Interviewer: The target is a DUF1823 domain-containing protein from Cyanobacteriota: MTDLPPLNADTIWAILNDTIDDTIANRLVCHYLGYDDKTVDPQWLEAYPDPPNFIESRPAVVKLTRSIPPENKQLLKEQLGFGGYKVDELVPRKTRRATMANWLLSYMQQNQIPL

The starting binder is a nanobody, numbered sequentially along its chain: QVQLVESGGGLVQAGGSLRLSCAASGNIDNVIRMGWYRQTPGSQRELVATIYGLNTNNAGNTNYVDSVKGRFTISGDNAKNTVYLQMSSLKPEDTAVYYCNLVSFNSGIYEFYDYWGQGTQVTVSS

The two are predicted to dock like this:
Amino acid sequence: MTDLPPLNADTIWAILNDTIDDTIANRLVCHYLGYDDKTVDPQWLEAYPDPPNFIESRPAVVKLTRSIPPENKQLLKEQLGFGGYKVDELVPRKTRRATMANWLLSYMQQNQIPL
Amino acid sequence: QVQLVESGGGLVQAGGSLRLSCAASGNIDNVIRMGWYRQTPGSQRELVATIYGLNTNNAGNTNYVDSVKGRFTISGDNAKNTVYLQMSSLKPEDTAVYYCNLVSFNSGIYEFYDYWGQGTQVTVSS
Repeated sequence: MTDLPPLNADTIWAILNDTIDDTIANRLVCHYLGYDDKTVDPQWLEAYPDPPNFIESRPAVVKLTRSIPPENKQLLKEQLGFGGYKVDELVPRKTRRATMANWLLSYMQQNQIPL
Repeated sequence: QVQLVESGGGLVQAGGSLRLSCAASGNIDNVIRMGWYRQTPGSQRELVATIYGLNTNNAGNTNYVDSVKGRFTISGDNAKNTVYLQMSSLKPEDTAVYYCNLVSFNSGIYEFYDYWGQGTQVTVSS
């Protein structure tokens, strides 16, 4: 029994489709950023000594977006075929969850974690 | 508990078409994906097609094994909790038992569960 869902394609889709809540999605990103085991990059700790809330903090999600390598900016579309949300779904919560999902995919690709 | 009931299998001539259906019932609140797998005697089950987001507003993201791309289409009807596999341009190599699969998420222990149907035989004669 784990405290977080496994990092795989099903989890990424669960984030995109709102089956995994904001708290668990945020804990996943912070876990893989290294906050849980104190391996997090000094640049992150300087800006956010405690794990940030990417759902509630636009500056935090902007930093997260900028940390995605340029070749990985579109992995949701390229790897999963996700075409984006409908116009009436485009609210900050949804777009920030999509950013978090794409960051997790980028992490998986960089660390050779299969989908 | 989730139960899956497949239908639509049978005998068909090469080049023909079949439509498989899989109705899901039970506790289906946290479905992540549904899909179709197939199996021939002496081999392991292989993925045929998946569809993500059934029972969500974002349903319709699909994946296919290369050998069926352009010939098979997976779709869902969220109102009926049913997934379909439209199979066209059937070949003898498509002969197999086709199994419906459903993956759900248990939020209490953060784990995914697989559920399987009993299978439906598809036989493609030359």

Where do they meet?

Designer: Mostly near the target's N-terminus, on a helix bearing Asp10, Trp13 and Ala14, and loops bearing Pro5, Pro6, Thr19 and Ile20. All structures and binding effects here come from prediction, not laboratory measurement. Each round mutates the baseline, the best design so far.

Interviewer: The binder's Asn30, in CDR1, only grazes the target's Thr19. What's the likely effect of asparagine 30 to phenylalanine?

Designer: Likely a loss in binding. The ring does pack against Thr19, so added contact alone doesn't explain the result. Asn30 stays.

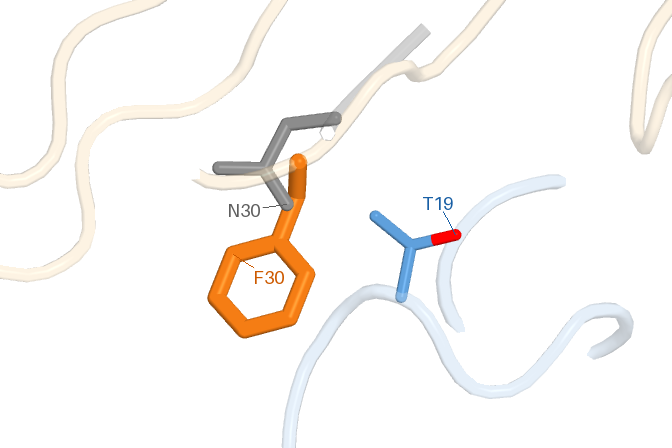
Asparagine 30 to phenylalanine beside Thr19, with the old side chain gray, the new one orange and target residues blue. Throughout, dashed lines are the polar contacts of just the one model drawn; the text counts only contacts that most of the models share.

Interviewer: Arg33, in CDR1, packs against the target's Asp10 and forms a salt bridge with it. Would arginine 33 to valine give me a better binder?

Designer: No, a far worse one is predicted, with no reliable pose. Valine is short and uncharged, so the missing salt bridge is the probable cause.

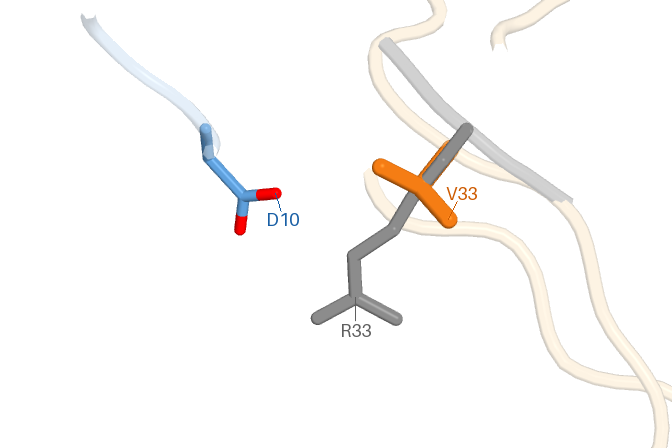
Arginine 33 to valine near the target's Asp10, overlaid on the earlier pose.

Interviewer: Phe105, in CDR3, rests on the target's Pro5, Thr19 and Ile20. Is it true that phenylalanine 105 to tyrosine would leave binding unaffected?

Designer: No, predicted binding rises, and this becomes the baseline. Tyrosine keeps Thr19 and Ile20 but leaves Pro5, while the binder's Asn30 settles against Thr19. A ring with a polar tip may suit this partly polar patch.

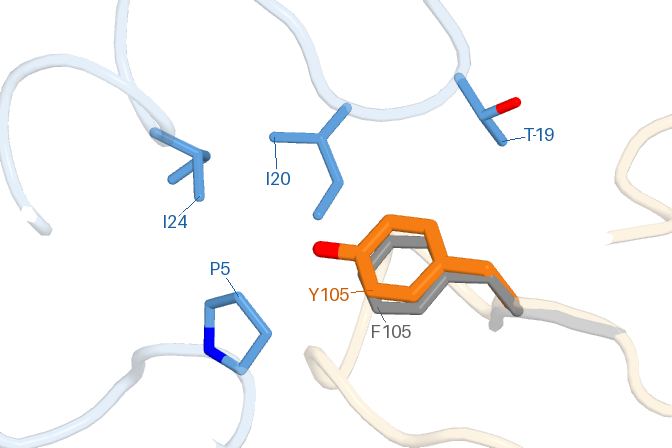
Phenylalanine 105 to tyrosine, with the target's Pro5, Thr19, Ile20 and Ile24.

Interviewer: Ile32, in CDR1, packs against the target's Asp10, Ala14 and Thr19. Suppose we change isoleucine 32 to aspartate. Is the binder poorer?

Designer: Yes, much poorer in the prediction, and no dependable pose emerges. A negative charge beside the target's Asp10 would presumably be repelled, and costly to bury.

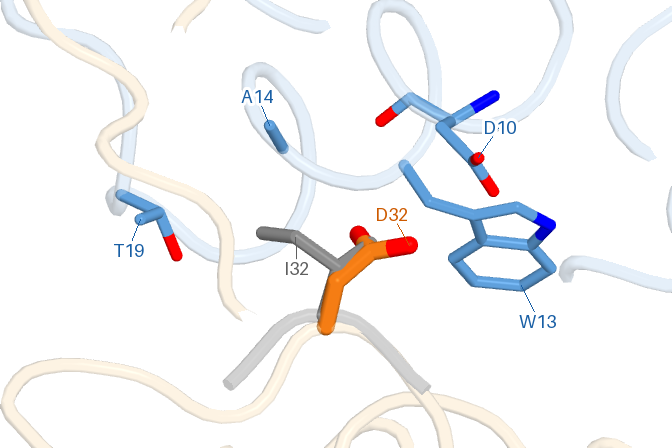
Isoleucine 32 to aspartate, overlaid on the earlier pose, with the target's Asp10, Ala14 and Thr19.

Interviewer: Tyr52, in CDR2, hydrogen-bonds to the target's Asp10 and lies against its Trp13. Does the tyrosine 52 to leucine variant lose affinity?

Designer: Yes, predicted affinity falls sharply. Leucine still touches Trp13 but cannot make the hydrogen bond. The binder's Asn61 also loses its packing on Trp13, though Asn58 gains the target's Phe82. The ring and hydroxyl probably both matter.

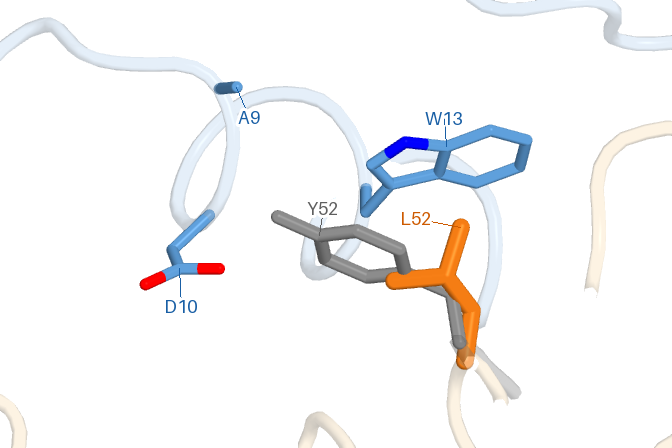
Tyrosine 52 to leucine, with the target's Ala9, Asp10 and Trp13.

Interviewer: Tyr105 now sits on the target's Thr19 and Ile20. What should I expect from tyrosine 105 to leucine?

Designer: Likely weaker binding. Leucine holds only Ile20, and the binder's Tyr110 loses the target's Leu4. A flat ring seems to span this patch better.

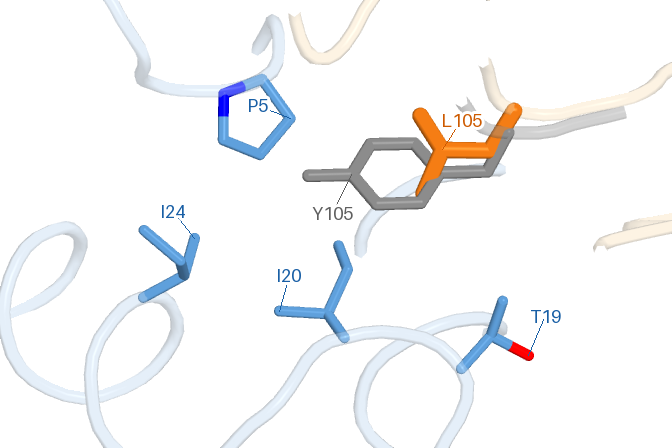
Tyrosine 105 to leucine, with the target's Thr19 and Ile20.

Interviewer: Thr56, in CDR2, leans on the target's Asn17. Would ordering threonine 56 to glutamine get me a better binder?

Designer: No, an equivalent one by prediction, so threonine stays. Glutamine packs on Asn17 too, suggesting either neutral polar side chain will serve.

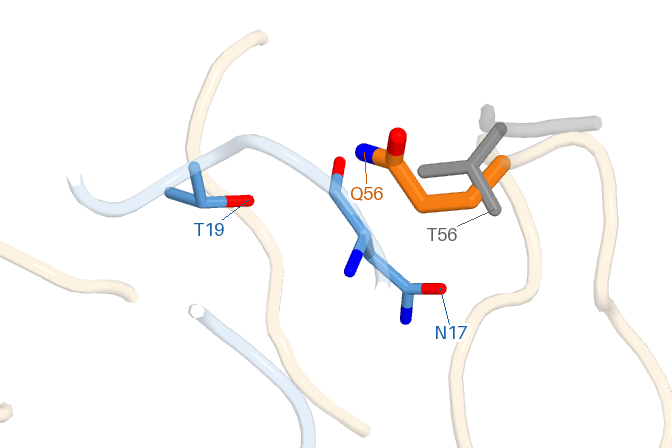
Threonine 56 to glutamine, with the target's Asn17 and Thr19.

Interviewer: Back to Ile32, against the target's Asp10, Ala14 and Thr19. Would isoleucine 32 to threonine leave binding unaffected?

Designer: Yes, predicted binding is essentially unchanged, and isoleucine stays. Threonine keeps only Asp10, while the binder's Phe112 picks up Ala14. Being uncharged and branched near the backbone, like isoleucine, may be enough.

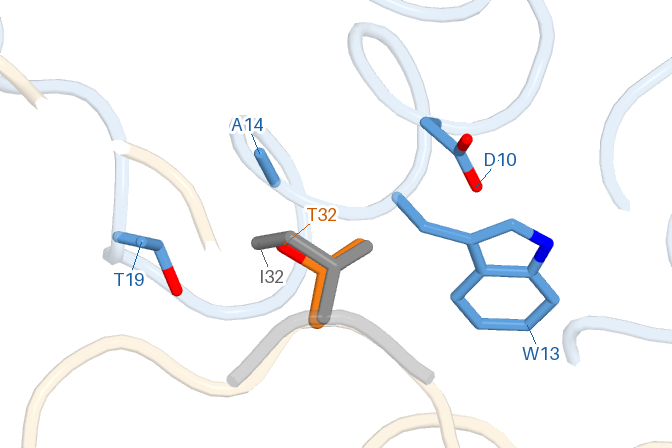
Isoleucine 32 to threonine, with the target's Asp10, Ala14 and Thr19.

Interviewer: Tyr110, in CDR3, covers the target's Asp3, Leu4, Pro5 and Ile24. Suppose we change tyrosine 110 to lysine. Does the binder get poorer?

Designer: No, it is predicted to be about as good, and isn't adopted. Lysine merely brushes the target's Asp21, but the pose shifts: the binder's Tyr52 packs on Ala9 and Asp10, and its Asn57 on Lys86. Those contacts may offset the lost ones.

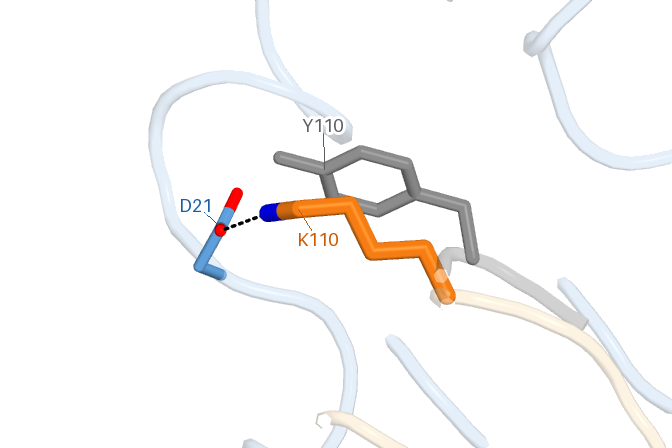
Tyrosine 110 to lysine near the target's Asp21, with the old binder overlaid on the new pose.

Interviewer: From the same Tyr110 contacts, does the tyrosine 110 to tryptophan variant lose affinity?

Designer: Yes, a great deal of predicted affinity. Tryptophan keeps Asp3, Leu4 and Ile24 but misses Pro5. The binder's Asn30 leaves Thr19, while Tyr52 gains packing on Asp10. The bulkier ring may fit awkwardly, though the contacts hardly explain so large a drop.

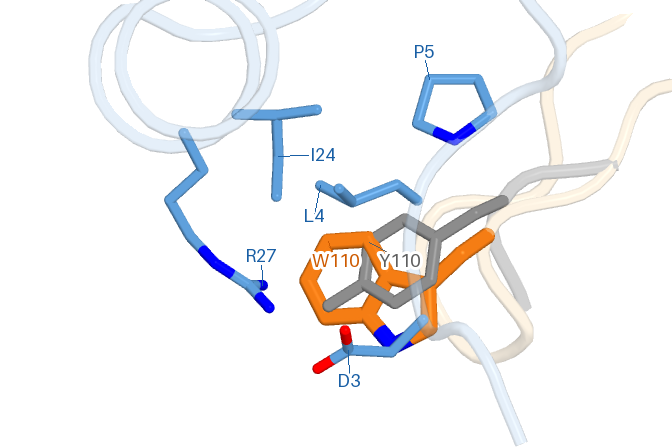
Tyrosine 110 to tryptophan, with the target's Asp3, Leu4, Pro5 and Ile24.

Interviewer: Asn57, in CDR2, hydrogen-bonds to the target's Glu89. What's the likely effect of asparagine 57 to aspartate?

Designer: Likely no real change in binding, so asparagine stays. Aspartate gives up that bond and only skims the target's Lys86. This outlying hydrogen bond apparently contributes little.

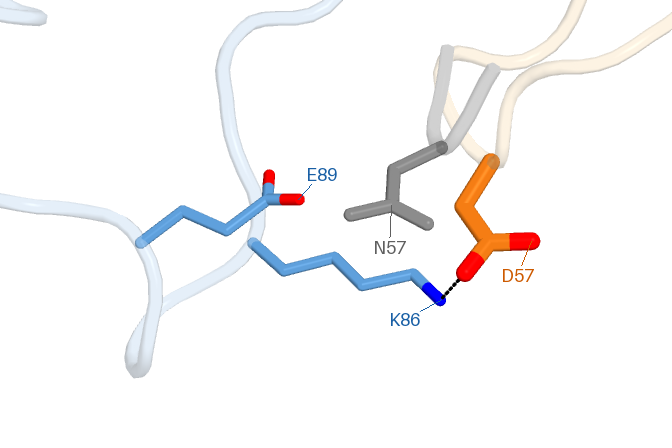
Asparagine 57 to aspartate, with the target's Lys86 and Glu89.

Interviewer: Phe112, in CDR3, nestles against the target's Pro6, Asp10 and Thr11. Would phenylalanine 112 to asparagine give me a better binder?

Designer: No, the modelled binder is much worse. Asparagine scarcely reaches Pro6 and Asp10. The binder's Ile32 and Tyr105 both lose Thr19, although Tyr52 gains packing on Asp10. A small polar group probably leaves this spot underfilled.

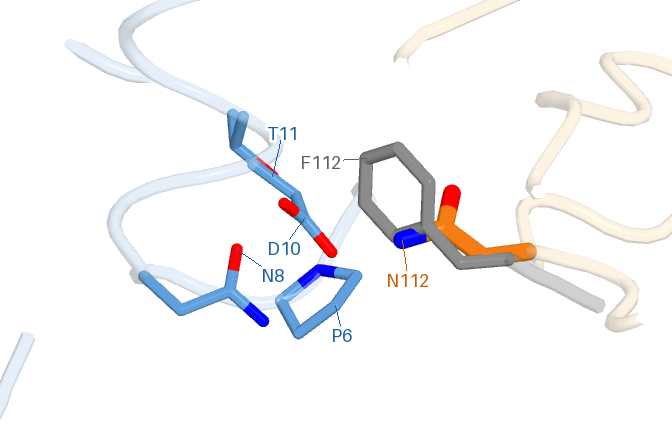
Phenylalanine 112 to asparagine, with the target's Pro6, Asp10 and Thr11.

Interviewer: With Phe112 still on those residues, is it true that phenylalanine 112 to leucine would leave binding unaffected?

Designer: Yes, essentially, as computed, and phenylalanine stays. Leucine packs only on the target's Pro6; the binder's Ile32 loses Thr19 and Tyr52 gains packing on Asp10. Hydrophobic contact with the proline may matter more than aromaticity.

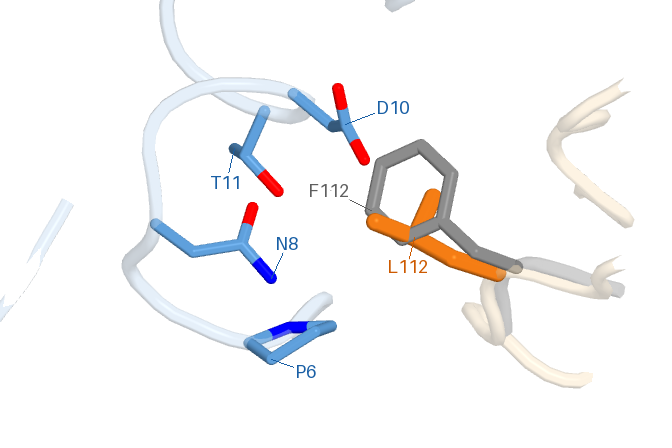
Phenylalanine 112 to leucine, with the target's Pro6, Asp10 and Thr11.

Interviewer: Take Tyr105 again, on the target's Thr19 and Ile20. With tyrosine 105 to arginine, would the binder be poorer?

Designer: Yes, it is expected to be poorer. Arginine hydrogen-bonds to the Thr19 backbone but abandons the packing, and the binder's Asn30 and Ile32 lose Thr19 too. New packing by Tyr52 on Asp10 and Phe112 on Pro5 apparently cannot replace what the ring provides.

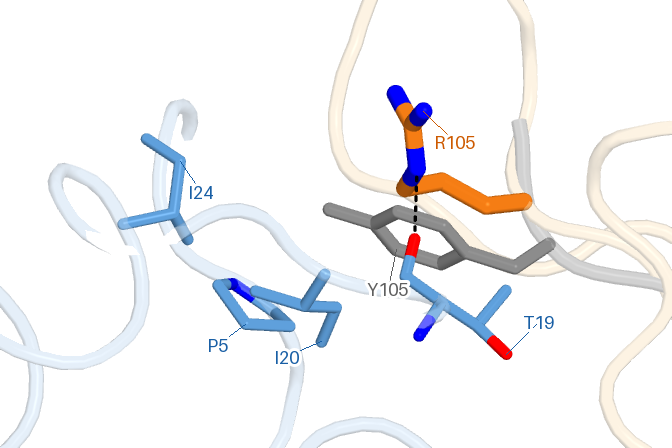
Tyrosine 105 to arginine, with the target's Thr19 and Ile20.

Interviewer: Tyr52 still bonds to the target's Asp10 and packs on Trp13. Does tyrosine 52 to aspartate cost affinity?

Designer: Yes, the predicted loss is large, with no trustworthy pose. The mutation removes the ring and replaces a hydrogen-bond donor with a negative charge that Asp10 probably repels.

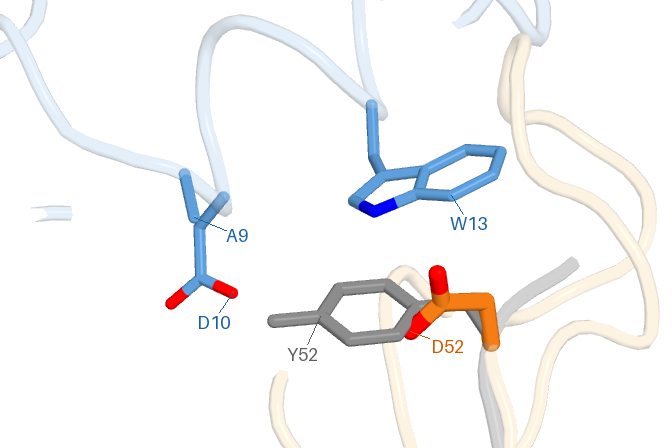
Tyrosine 52 to aspartate, overlaid on the earlier pose, with the target's Ala9, Asp10 and Trp13.

Interviewer: Ile109, in CDR3, touches the target's Met1 in the starting design but has no consistent contact in the baseline. What's the likely effect of isoleucine 109 to arginine?

Designer: Likely a gain in binding, and it joins Tyr105 in the baseline. Arginine makes no lasting contact either, so contacts don't explain it. Attraction to the target's acidic N-terminal region is only a guess.

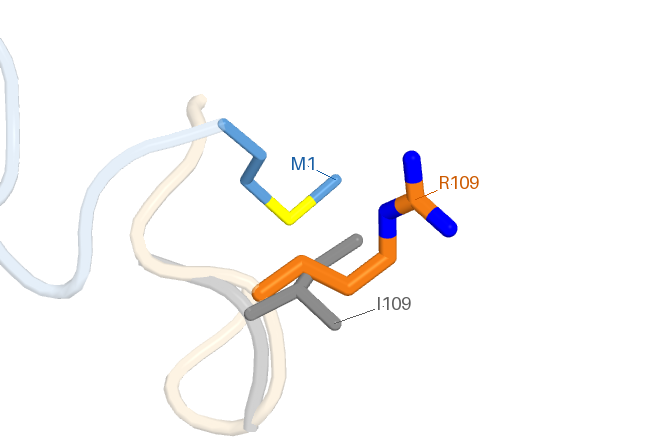
Isoleucine 109 to arginine, with the target's Met1.

Interviewer: Ile32 still meets the target's Asp10, Ala14 and Thr19. Would ordering isoleucine 32 to valine give me a better binder?

Designer: Yes, a better one is predicted, and it becomes the baseline. Valine packs only on Asp10, as threonine does. Perhaps a smaller branched side chain fits more easily, and helps when it is also nonpolar.

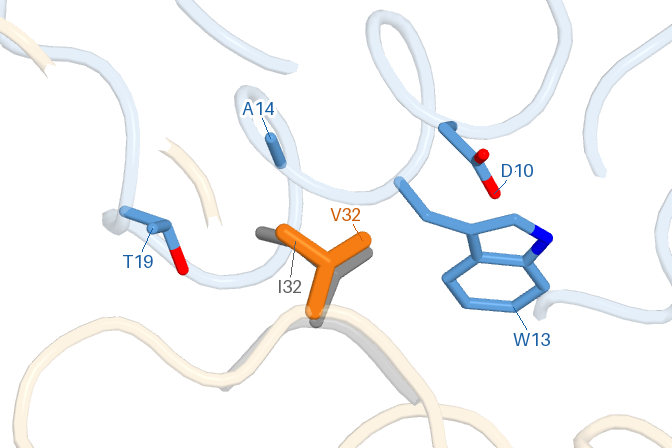
Isoleucine 32 to valine, with the target's Asp10, Ala14 and Thr19.

Interviewer: And Phe112, against the target's Pro6, Asp10 and Thr11: would phenylalanine 112 to tryptophan leave binding unaffected?

Designer: No, predicted binding drops steeply. Tryptophan keeps those contacts and adds Pro5, while the binder's Val32 gains Ala14 and Thr19. But Tyr105 trades Thr19 for Ile24, Asn30 loses Thr19, and Tyr110 loses Leu4. The larger ring probably pushes its neighbors out of place.

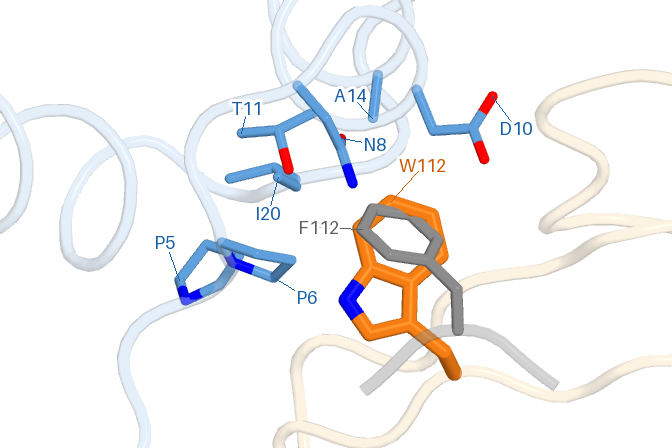
Phenylalanine 112 to tryptophan, with the target's Pro5, Pro6, Asp10 and Thr11.

Interviewer: Which design comes out best?

Designer: The one carrying phenylalanine 105 to tyrosine, isoleucine 109 to arginine and isoleucine 32 to valine. It is predicted to bind far better than the start, with a confidently modelled interface.

Its sequence is: QVQLVESGGGLVQAGGSLRLSCAASGNIDNVVRMGWYRQTPGSQRELVATIYGLNTNNAGNTNYVDSVKGRFTISGDNAKNTVYLQMSSLKPEDTAVYYCNLVSYNSGRYEFYDYWGQGTQVTVSS

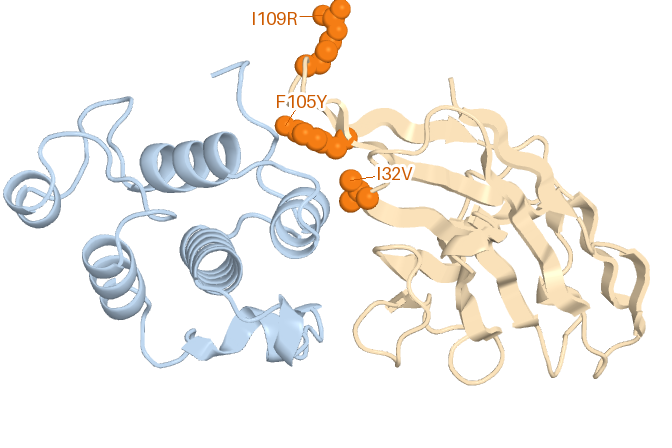
The final complex, with the target pale blue, the binder pale orange and the mutated side chains as orange spheres.

Interviewer: So what does this target want from a binder?

Designer: The predictions favor building around the target's Asp10, with a salt bridge from the binder's Arg33 and a hydrogen bond from Tyr52, whose ring also meets Trp13. Beside them, position 32 does best small, branched and nonpolar.

In CDR3, they favor tyrosine at 105 against the target's Thr19 and Ile20, and a medium-sized hydrophobic residue, phenylalanine or leucine, at 112 against Pro6. Tyr110 covers the target's N-terminal stretch, though lysine does as well in a shifted pose. Arginine is preferred at 109, for unclear reasons.

They argue against acidic residues near Asp10, a small polar residue at 112, and extra bulk, whether phenylalanine at 30 or tryptophan at 110 or 112. Here, touching more of the target does not guarantee better predicted binding.